User: A binder to the Cupin type-2 domain-containing protein from the Terrabacteria group faces a mixed surface: strands and loops where greasy and aromatic side chains lie among charged and polar groups. How does a minibinder cover the former without depriving the latter of hydrogen bonds?

Target: MAADEFDQIFPLGEKNDSFAQYFTGQSYLAPLASGSVPVSNVSFEPGCRNNWHVHHGTAGGGDQILMCTAGSGWYQAEGEDAVSMEPGTVVRVPAGTKHWHGAKADSWFSHVAFITPGEDVSNEWLEPVTDEVYGRLPPNGANA

Starting binder, 69 residues: MSLEDMYRMQRLINKIILDNNEEFDANKMNKKIFKSMRRRYKKKHPEDFEVDYDVDDLFELLEMLMGML

Predicted complex (target, then binder):
Amino acid sequence: MAADEFDQIFPLGEKNDSFAQYFTGQSYLAPLASGSVPVSNVSFEPGCRNNWHVHHGTAGGGDQILMCTAGSGWYQAEGEDAVSMEPGTVVRVPAGTKHWHGAKADSWFSHVAFITPGEDVSNEWLEPVTDEVYGRLPPNGANA
Amino acid sequence: MSLEDMYRMQRLINKIILDNNEEFDANKMNKKIFKSMRRRYKKKHPEDFEVDYDVDDLFELLEMLMGML
């Protein structure tokens, strides 16, 4: 499915060229709101996922809220089973959690995202999610 | 800042980072490093700076975008 054929309610935005080395596959990033709690729409082509990473923060900061708005994706925290994300799924990633998210192999995936404000908020990018790890996931989590 | 300016800044940031991609490390990025990347890119492509956005504003947007992935 071409990018202009993926139907979603928020803009696709620009190719994520700035952070492409921290993704496997093609992603897109559309800022939606600025200010004290910036919000964006992130879209992933089939098979696209980010590297393992951590959002840091204290005093309530550094949690990531992910809200799937279109397509079908995965969220996985280190040491946990992957969780299917479908339109309407909301995941809170607690600060300090090593995790990744991205599209399922046969689907586009979009989510809205923001980080909760607080103190010492930062991001740490780690290793890629390998084809071995990714390939072990069920090919269709929409039934889960 | 207007949404239009934010998209223009995002596109410029993308170009700056891509031009410096072999040296880019998001875990070590700071304002000093980004200013150097911007300076090198601007020397090559002054036409992309007809609107000369404040480098501090560009860096702030880069940090914001990184957190929303």
């Amino acid at each position: 499915m071409a990018a202009d054929e993926f139907d979603q309610i928020f803009p696709l935005g620009e190719k994520n060229d700035s952070f492409a080395q921290y993704f496997t596959g093609q992603s897109y990033l559309a800022p939606l709101a600025s200010g004290s709690v910036p919000v964006s729409n992130v879209s992933f082509e089939p098979g696209c996922r980010n590297n393992w990473h951590v959002h840091h923060g204290t005093a309530g900061g550094g949690d990531q809220i992910l809200m799937c708005t279109a397509g079908s994706g995965w969220y996985q925290a280190e040491g946990e089973d992957a969780v299917s994300m479908e339109p309407g799924t909301v995941v809170r990633v607690p600060a300090g959690t090593k995790h990744w998210h991205g599209a399922k192999a046969d689907s586009w995936f979009s989510h809205v995202a923001f980080i909760t404000p607080g103190e010492d908020v930062s991001n740490e990018w780690l290793e890629p999610v390998t084809d071995e790890v990714y390939g072990r996931l069920p090919p269709n989590g929409a039934n889960a | 800042m207007s949404l239009e300016d934010m998209y223009r800044m995002q596109r410029l940031i993308n170009k700056i980072i891509l031009d410096n991609n072999e040296e880019f490390d998001a875990n070590k990025m700071n304002k000093k490093i980004f200013k150097s990347m911007r300076r090198r890119y601007k020397k090559k492509h002054p036409e992309d700076f007809e609107v000369d956005y404040d480098v501090d504003d560009l860096f702030e947007l880069l940090e914001m975008l990184m957190g929303m992935l």

Reply: Each round tests swaps on the parent, the best design so far. All structures and binding effects here are computed predictions, not laboratory measurements.

User: What does I17→M do in the binder's first helix?

Reply: It ranks about the same, so the parent stays. Methionine rests against target S18 just as isoleucine does, suggesting that either a branched or a flexible nonpolar chain serves here.

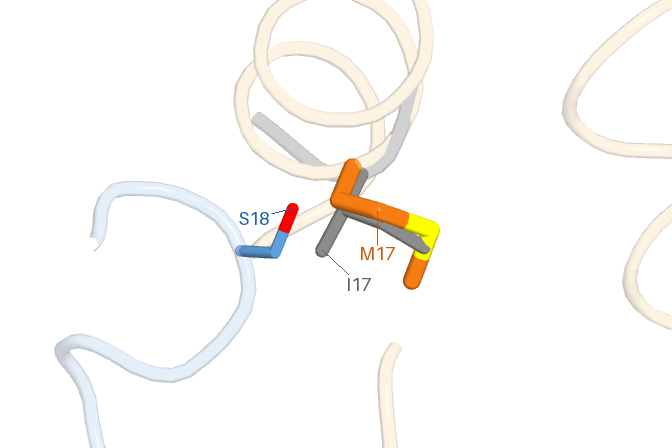
I17→M beside target S18, with the old side chain gray, the new one orange and target residues blue. Here and below, any dashes link polar atoms that lie close in one sampled model; a bond that most other predictions lack is treated as absent in the text.

User: And G67→L, in the third helix?

Reply: This is a better predicted binder and becomes the parent. Glycine only grazes target H55, Q64, I115 and N123, whereas leucine settles against I115. Nearby, binder M68 trades target V39 for P31, and binder L69 loses its backbone hydrogen bond to target N50. Leucine may help by filling space, by favoring a helix more than glycine does, or both.

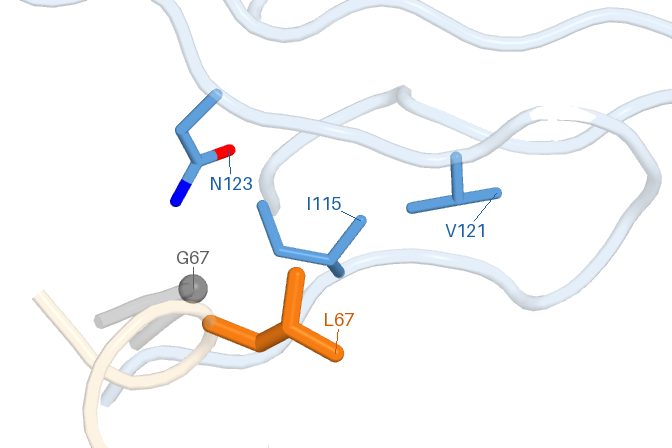
G67→L with target I115, V121 and N123.

User: How about M6→V/Y7→I/N27→V, in the first helix and the loop after it?

Reply: The design ranks worse and is dropped. V6 still touches target P31, but I7 loses tyrosine's contact and hydrogen bond there. N27 lies against target E124 and W125 and bonds to the W125 backbone, which valine's side chain cannot do. V27 instead touches W125 and Y22, bonding to the latter through its backbone. Binder F24 also loses hold of target F19, Q21 and Y22. A disturbed loop is a plausible cause, though the swaps come together.

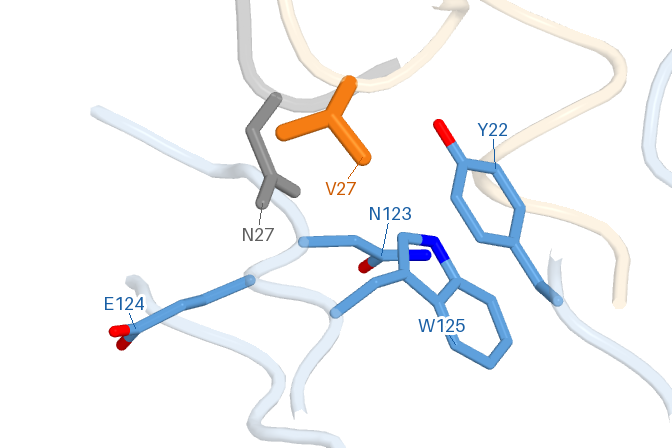
N27→V with target Y22, N123, E124 and W125.

User: What happens with L69→V at the binder's C-terminus?

Reply: The ranking hardly moves, and leucine stays. Valine keeps target F19 and F23 but no longer reaches L29 or W125. Binder L62 and L67 also lose target F19 and I115, respectively. The contacts do not explain why these losses cost so little.

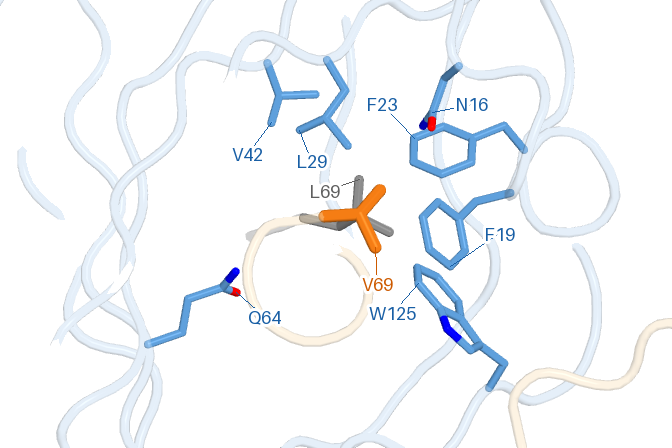
L69→V with target F19, F23, L29 and W125.

User: What about L67→M?

Reply: It is an equivalent predicted binder, so the parent keeps L67. Methionine retains target I115 and adds V121. Both side chains are nonpolar and comfortable in a helix, which may make them interchangeable here.

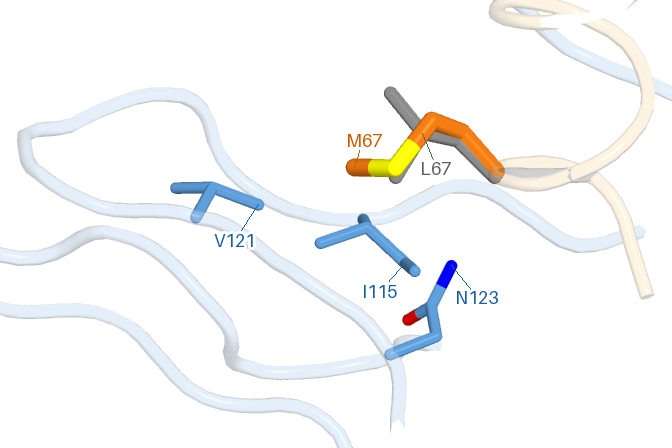
L67→M with target I115, V121 and N123.

User: Does L18→V, in the first helix, change anything?

Reply: It ranks level with the parent and is not adopted. The shorter valine still meets target D17, so leucine's extra reach seems unnecessary. Binder F24 loses target Y22 and binder L67 loses target I115, without evident penalty.

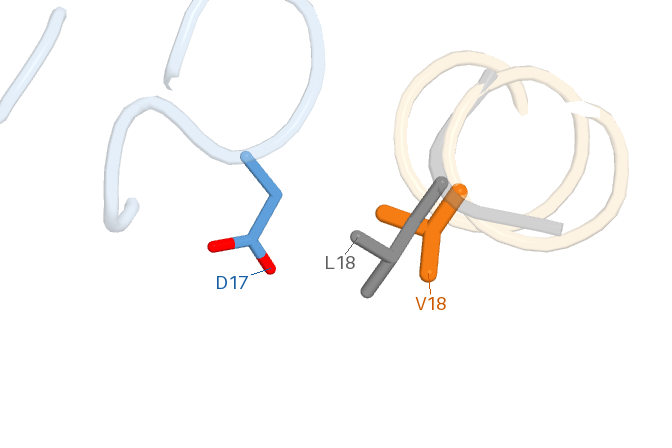
L18→V beside target D17.

User: What does Y7→I do alone?

Reply: The rank is essentially unchanged, and the parent stays. Tyrosine leans on target P31 and hydrogen-bonds to its backbone, while isoleucine merely brushes target E14. Those tyrosine contacts look dispensable, so the earlier setback with this swap probably involves M6→V, N27→V or the combination.

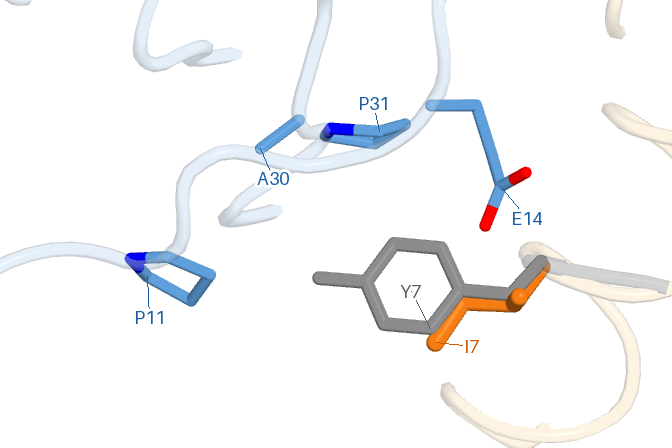
Y7→I with target P11, E14, A30 and P31.

User: How does L3→S/F24→R/L62→A fare?

Reply: It is a far poorer predicted binder and is discarded. In the loop, R24 keeps the backbone hydrogen bond to target Q21 but loses phenylalanine's contacts with F19 and Y22. In the third helix, A62 scarcely reaches target F19, and L65 loses it too. In the first helix, S3 gives up only a glancing contact with target P31 and L32. Uncovering the aromatic F19 may be the main cost, but no swap is tested alone.

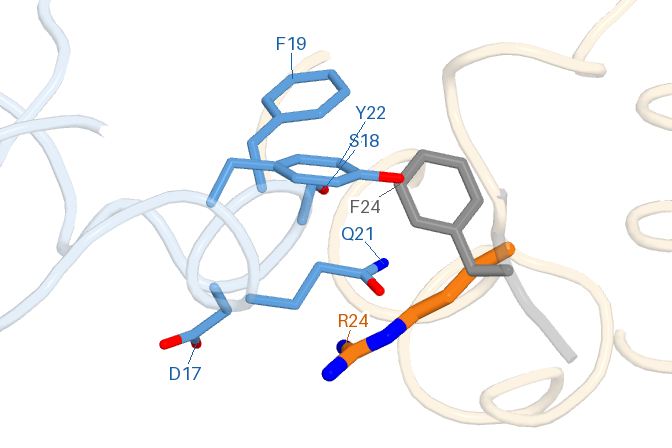
F24→R with target F19, Q21 and Y22.

User: And N14→H/N21→S/M68→A?

Reply: This ranks worse, leaving the parent in place. In the first helix, N14 hydrogen-bonds to the backbone of target K15 and S18 and to the S18 side chain. Histidine keeps only the side-chain bond, and S21 loses asparagine's bond to target Q21. In the third helix, A68 still touches target S40 but loses its backbone bond there, along with P31 and P38. Asparagine's compact amide may suit this polar target loop, though the blame cannot be divided.

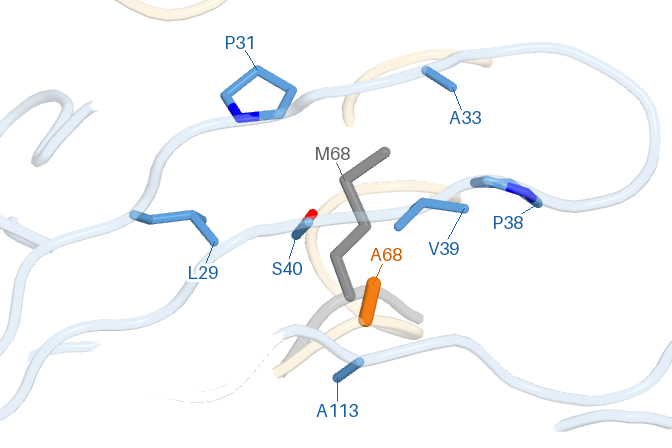
M68→A with target P31, P38, V39 and S40.

User: What comes of D19→E/L67→R/M68→A?

Reply: It ranks about even and is not carried forward. Binder position 19, in the first helix, has no lasting target contact either way. R67 meets target P38 instead of I115, while A68 lies against P38, V39 and S40 and keeps the backbone bond to S40. In this combination, at least, neither a nonpolar residue at 67 nor a long one at 68 appears necessary.

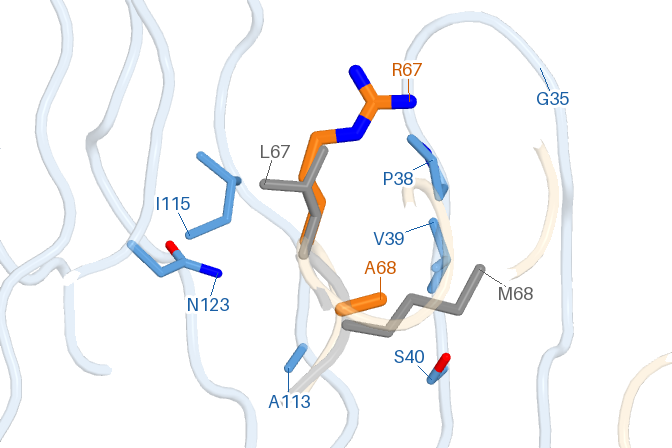
M68→A and L67→R with target P38, V39, S40 and I115.

User: What about Q10→M/I17→Y/M64→S?

Reply: The variant ranks far worse and is set aside. In the first helix, M10 touches target E14, L29 and P31 but cannot reproduce glutamine's hydrogen bond to the L29 backbone. Y17 still meets target S18. In the third helix, S64 gives up methionine's contact with target S34 and only skims P38. An unpartnered backbone group or the lost nonpolar cover could be responsible, and tyrosine's bulk is not ruled out.

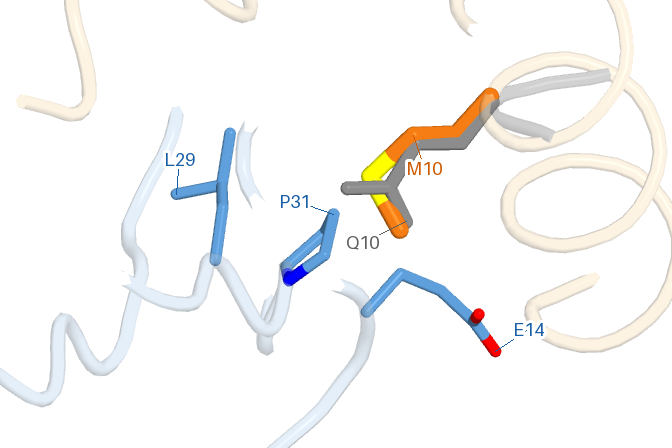
Q10→M with target E14, L29 and P31.

User: How does Y7→R compare with the parent?

Reply: It is a comparable predicted binder, so tyrosine remains. Arginine loses the contacts with target P31 and, despite its opposite charge, only grazes E14 without forming a salt bridge. Binder position 7 again looks tolerant.

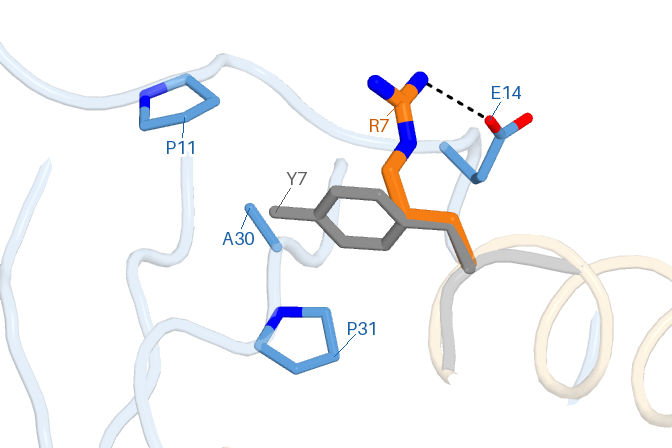
Y7→R with target P11, E14, A30 and P31.

User: And M64→F/M66→I/L69→Y, around the end of the third helix?

Reply: This is a far poorer predicted binder, and the parent stands. In the parent, M64 touches target S34 and P38, M66 touches F19, and L69 nestles among F19, F23, L29 and W125. The variant cannot be placed reliably on the target, so its contacts are unknown. Crowding by the rings or the branched isoleucine is only a guess.

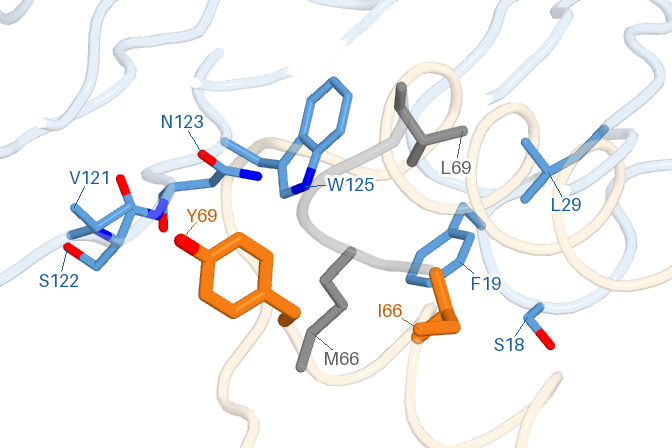
L69→Y and M66→I, with the variant laid onto the parent's pose, near target F19, L29, N123 and W125.

User: What does A26→M/E60→Q/L67→M give?

Reply: A poorer predicted binder, which is not kept. In the loop, M26 preserves alanine's contacts with target Y22 and adds F19 and Q21, but binder F24 loses target F19 and Y22, and binder N27 loses target E124. Position 60, in the third helix, makes no lasting contact either way, and M67 reaches target I115, S122 and N123. Since L67→M alone is neutral, M26 displacing its neighbors is a reasonable inference, though E60→Q may contribute.

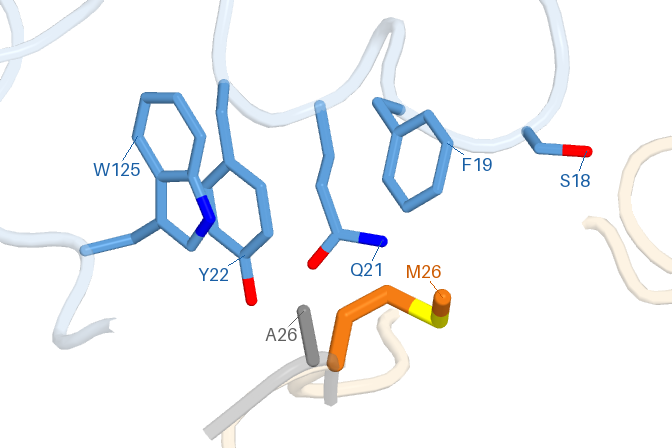
A26→M with target F19, Q21, Y22 and W125.

User: How about L18→V/M66→N/M68→A?

Reply: It ranks better and becomes the parent. N66 keeps methionine's contact with target F19 and its backbone bond to N123, while its amide adds hydrogen bonds to N123 and W125. V18 still meets target D17. A68 leaves target P31, P38 and S40, and its backbone bonds to Q64. Because L18→V is neutral alone and M68→A appears in both neutral and poorer designs, the new amide is the likeliest source of the gain, although no round isolates it.

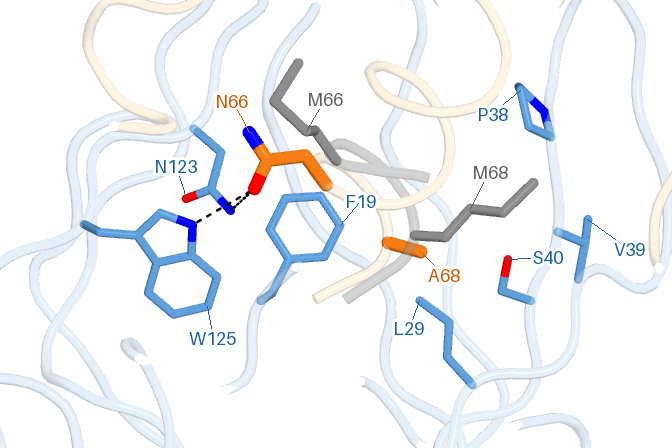
M68→A and M66→N with target F19, P38, S40, N123 and W125.

User: What happens with M6→Y/F24→L/L62→V?

Reply: The design ranks far worse and is dropped. Y6 moves from target P31 to S34, where it makes a hydrogen bond. L24 loses target F19 and the backbone bond to Q21, and V62 hardly reaches F19. Changing binder positions 24 and 62 together again accompanies a large loss. Both replacements are nonpolar this time, hinting that size and shape matter too, though Y6 may share the blame.

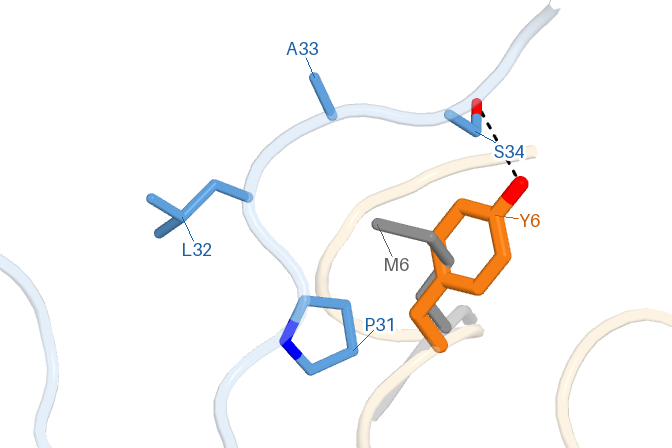
M6→Y with target P31, L32, A33 and S34.

User: Which design is best overall?

Reply: The one carrying L18→V/M66→N/G67→L/M68→A. It ranks far better than the start, and its interface is predicted with confidence.

Final binder: MSLEDMYRMQRLINKIIVDNNEEFDANKMNKKIFKSMRRRYKKKHPEDFEVDYDVDDLFELLEMLNLAL

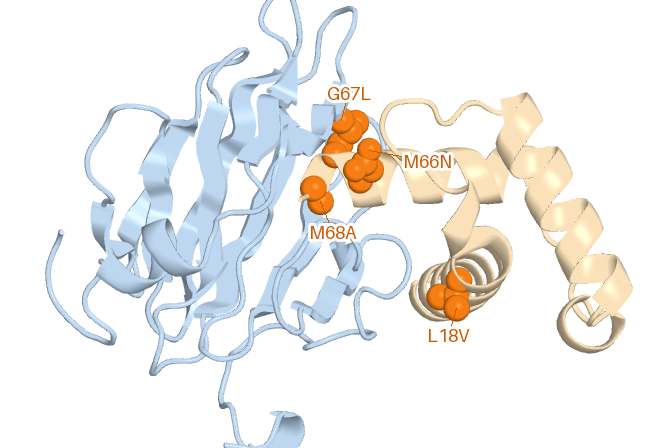
The final complex, with the target pale blue, the binder pale orange and side chains that differ from the start as orange spheres.

User: So what does this target want from a binder?

Reply: The predictions favor nonpolar cover around target F19, supplied by binder F24, L62 and L69, with valine tolerated at 69. They also favor a small A26 beside target Y22, and M64 against target S34 and P38.

Around that cover they favor amides that supply hydrogen bonds: binder Q10 to the target L29 backbone, N14 to target K15 and S18, N27 to the target W125 backbone, and N66 to target N123 and W125. Most of these preferences are inferred from combined swaps. The gain traced to a single swap is leucine over glycine at binder position 67, where methionine does about as well.

Binder positions 7, 17 and 18 tolerate the single swaps tried, and alanine can serve at 68. The predictions disfavor combinations that remove the amides at 10, 14 or 27, replace F24 while shortening L62, enlarge A26, or put aromatic rings at 64 and 69 alongside isoleucine at 66.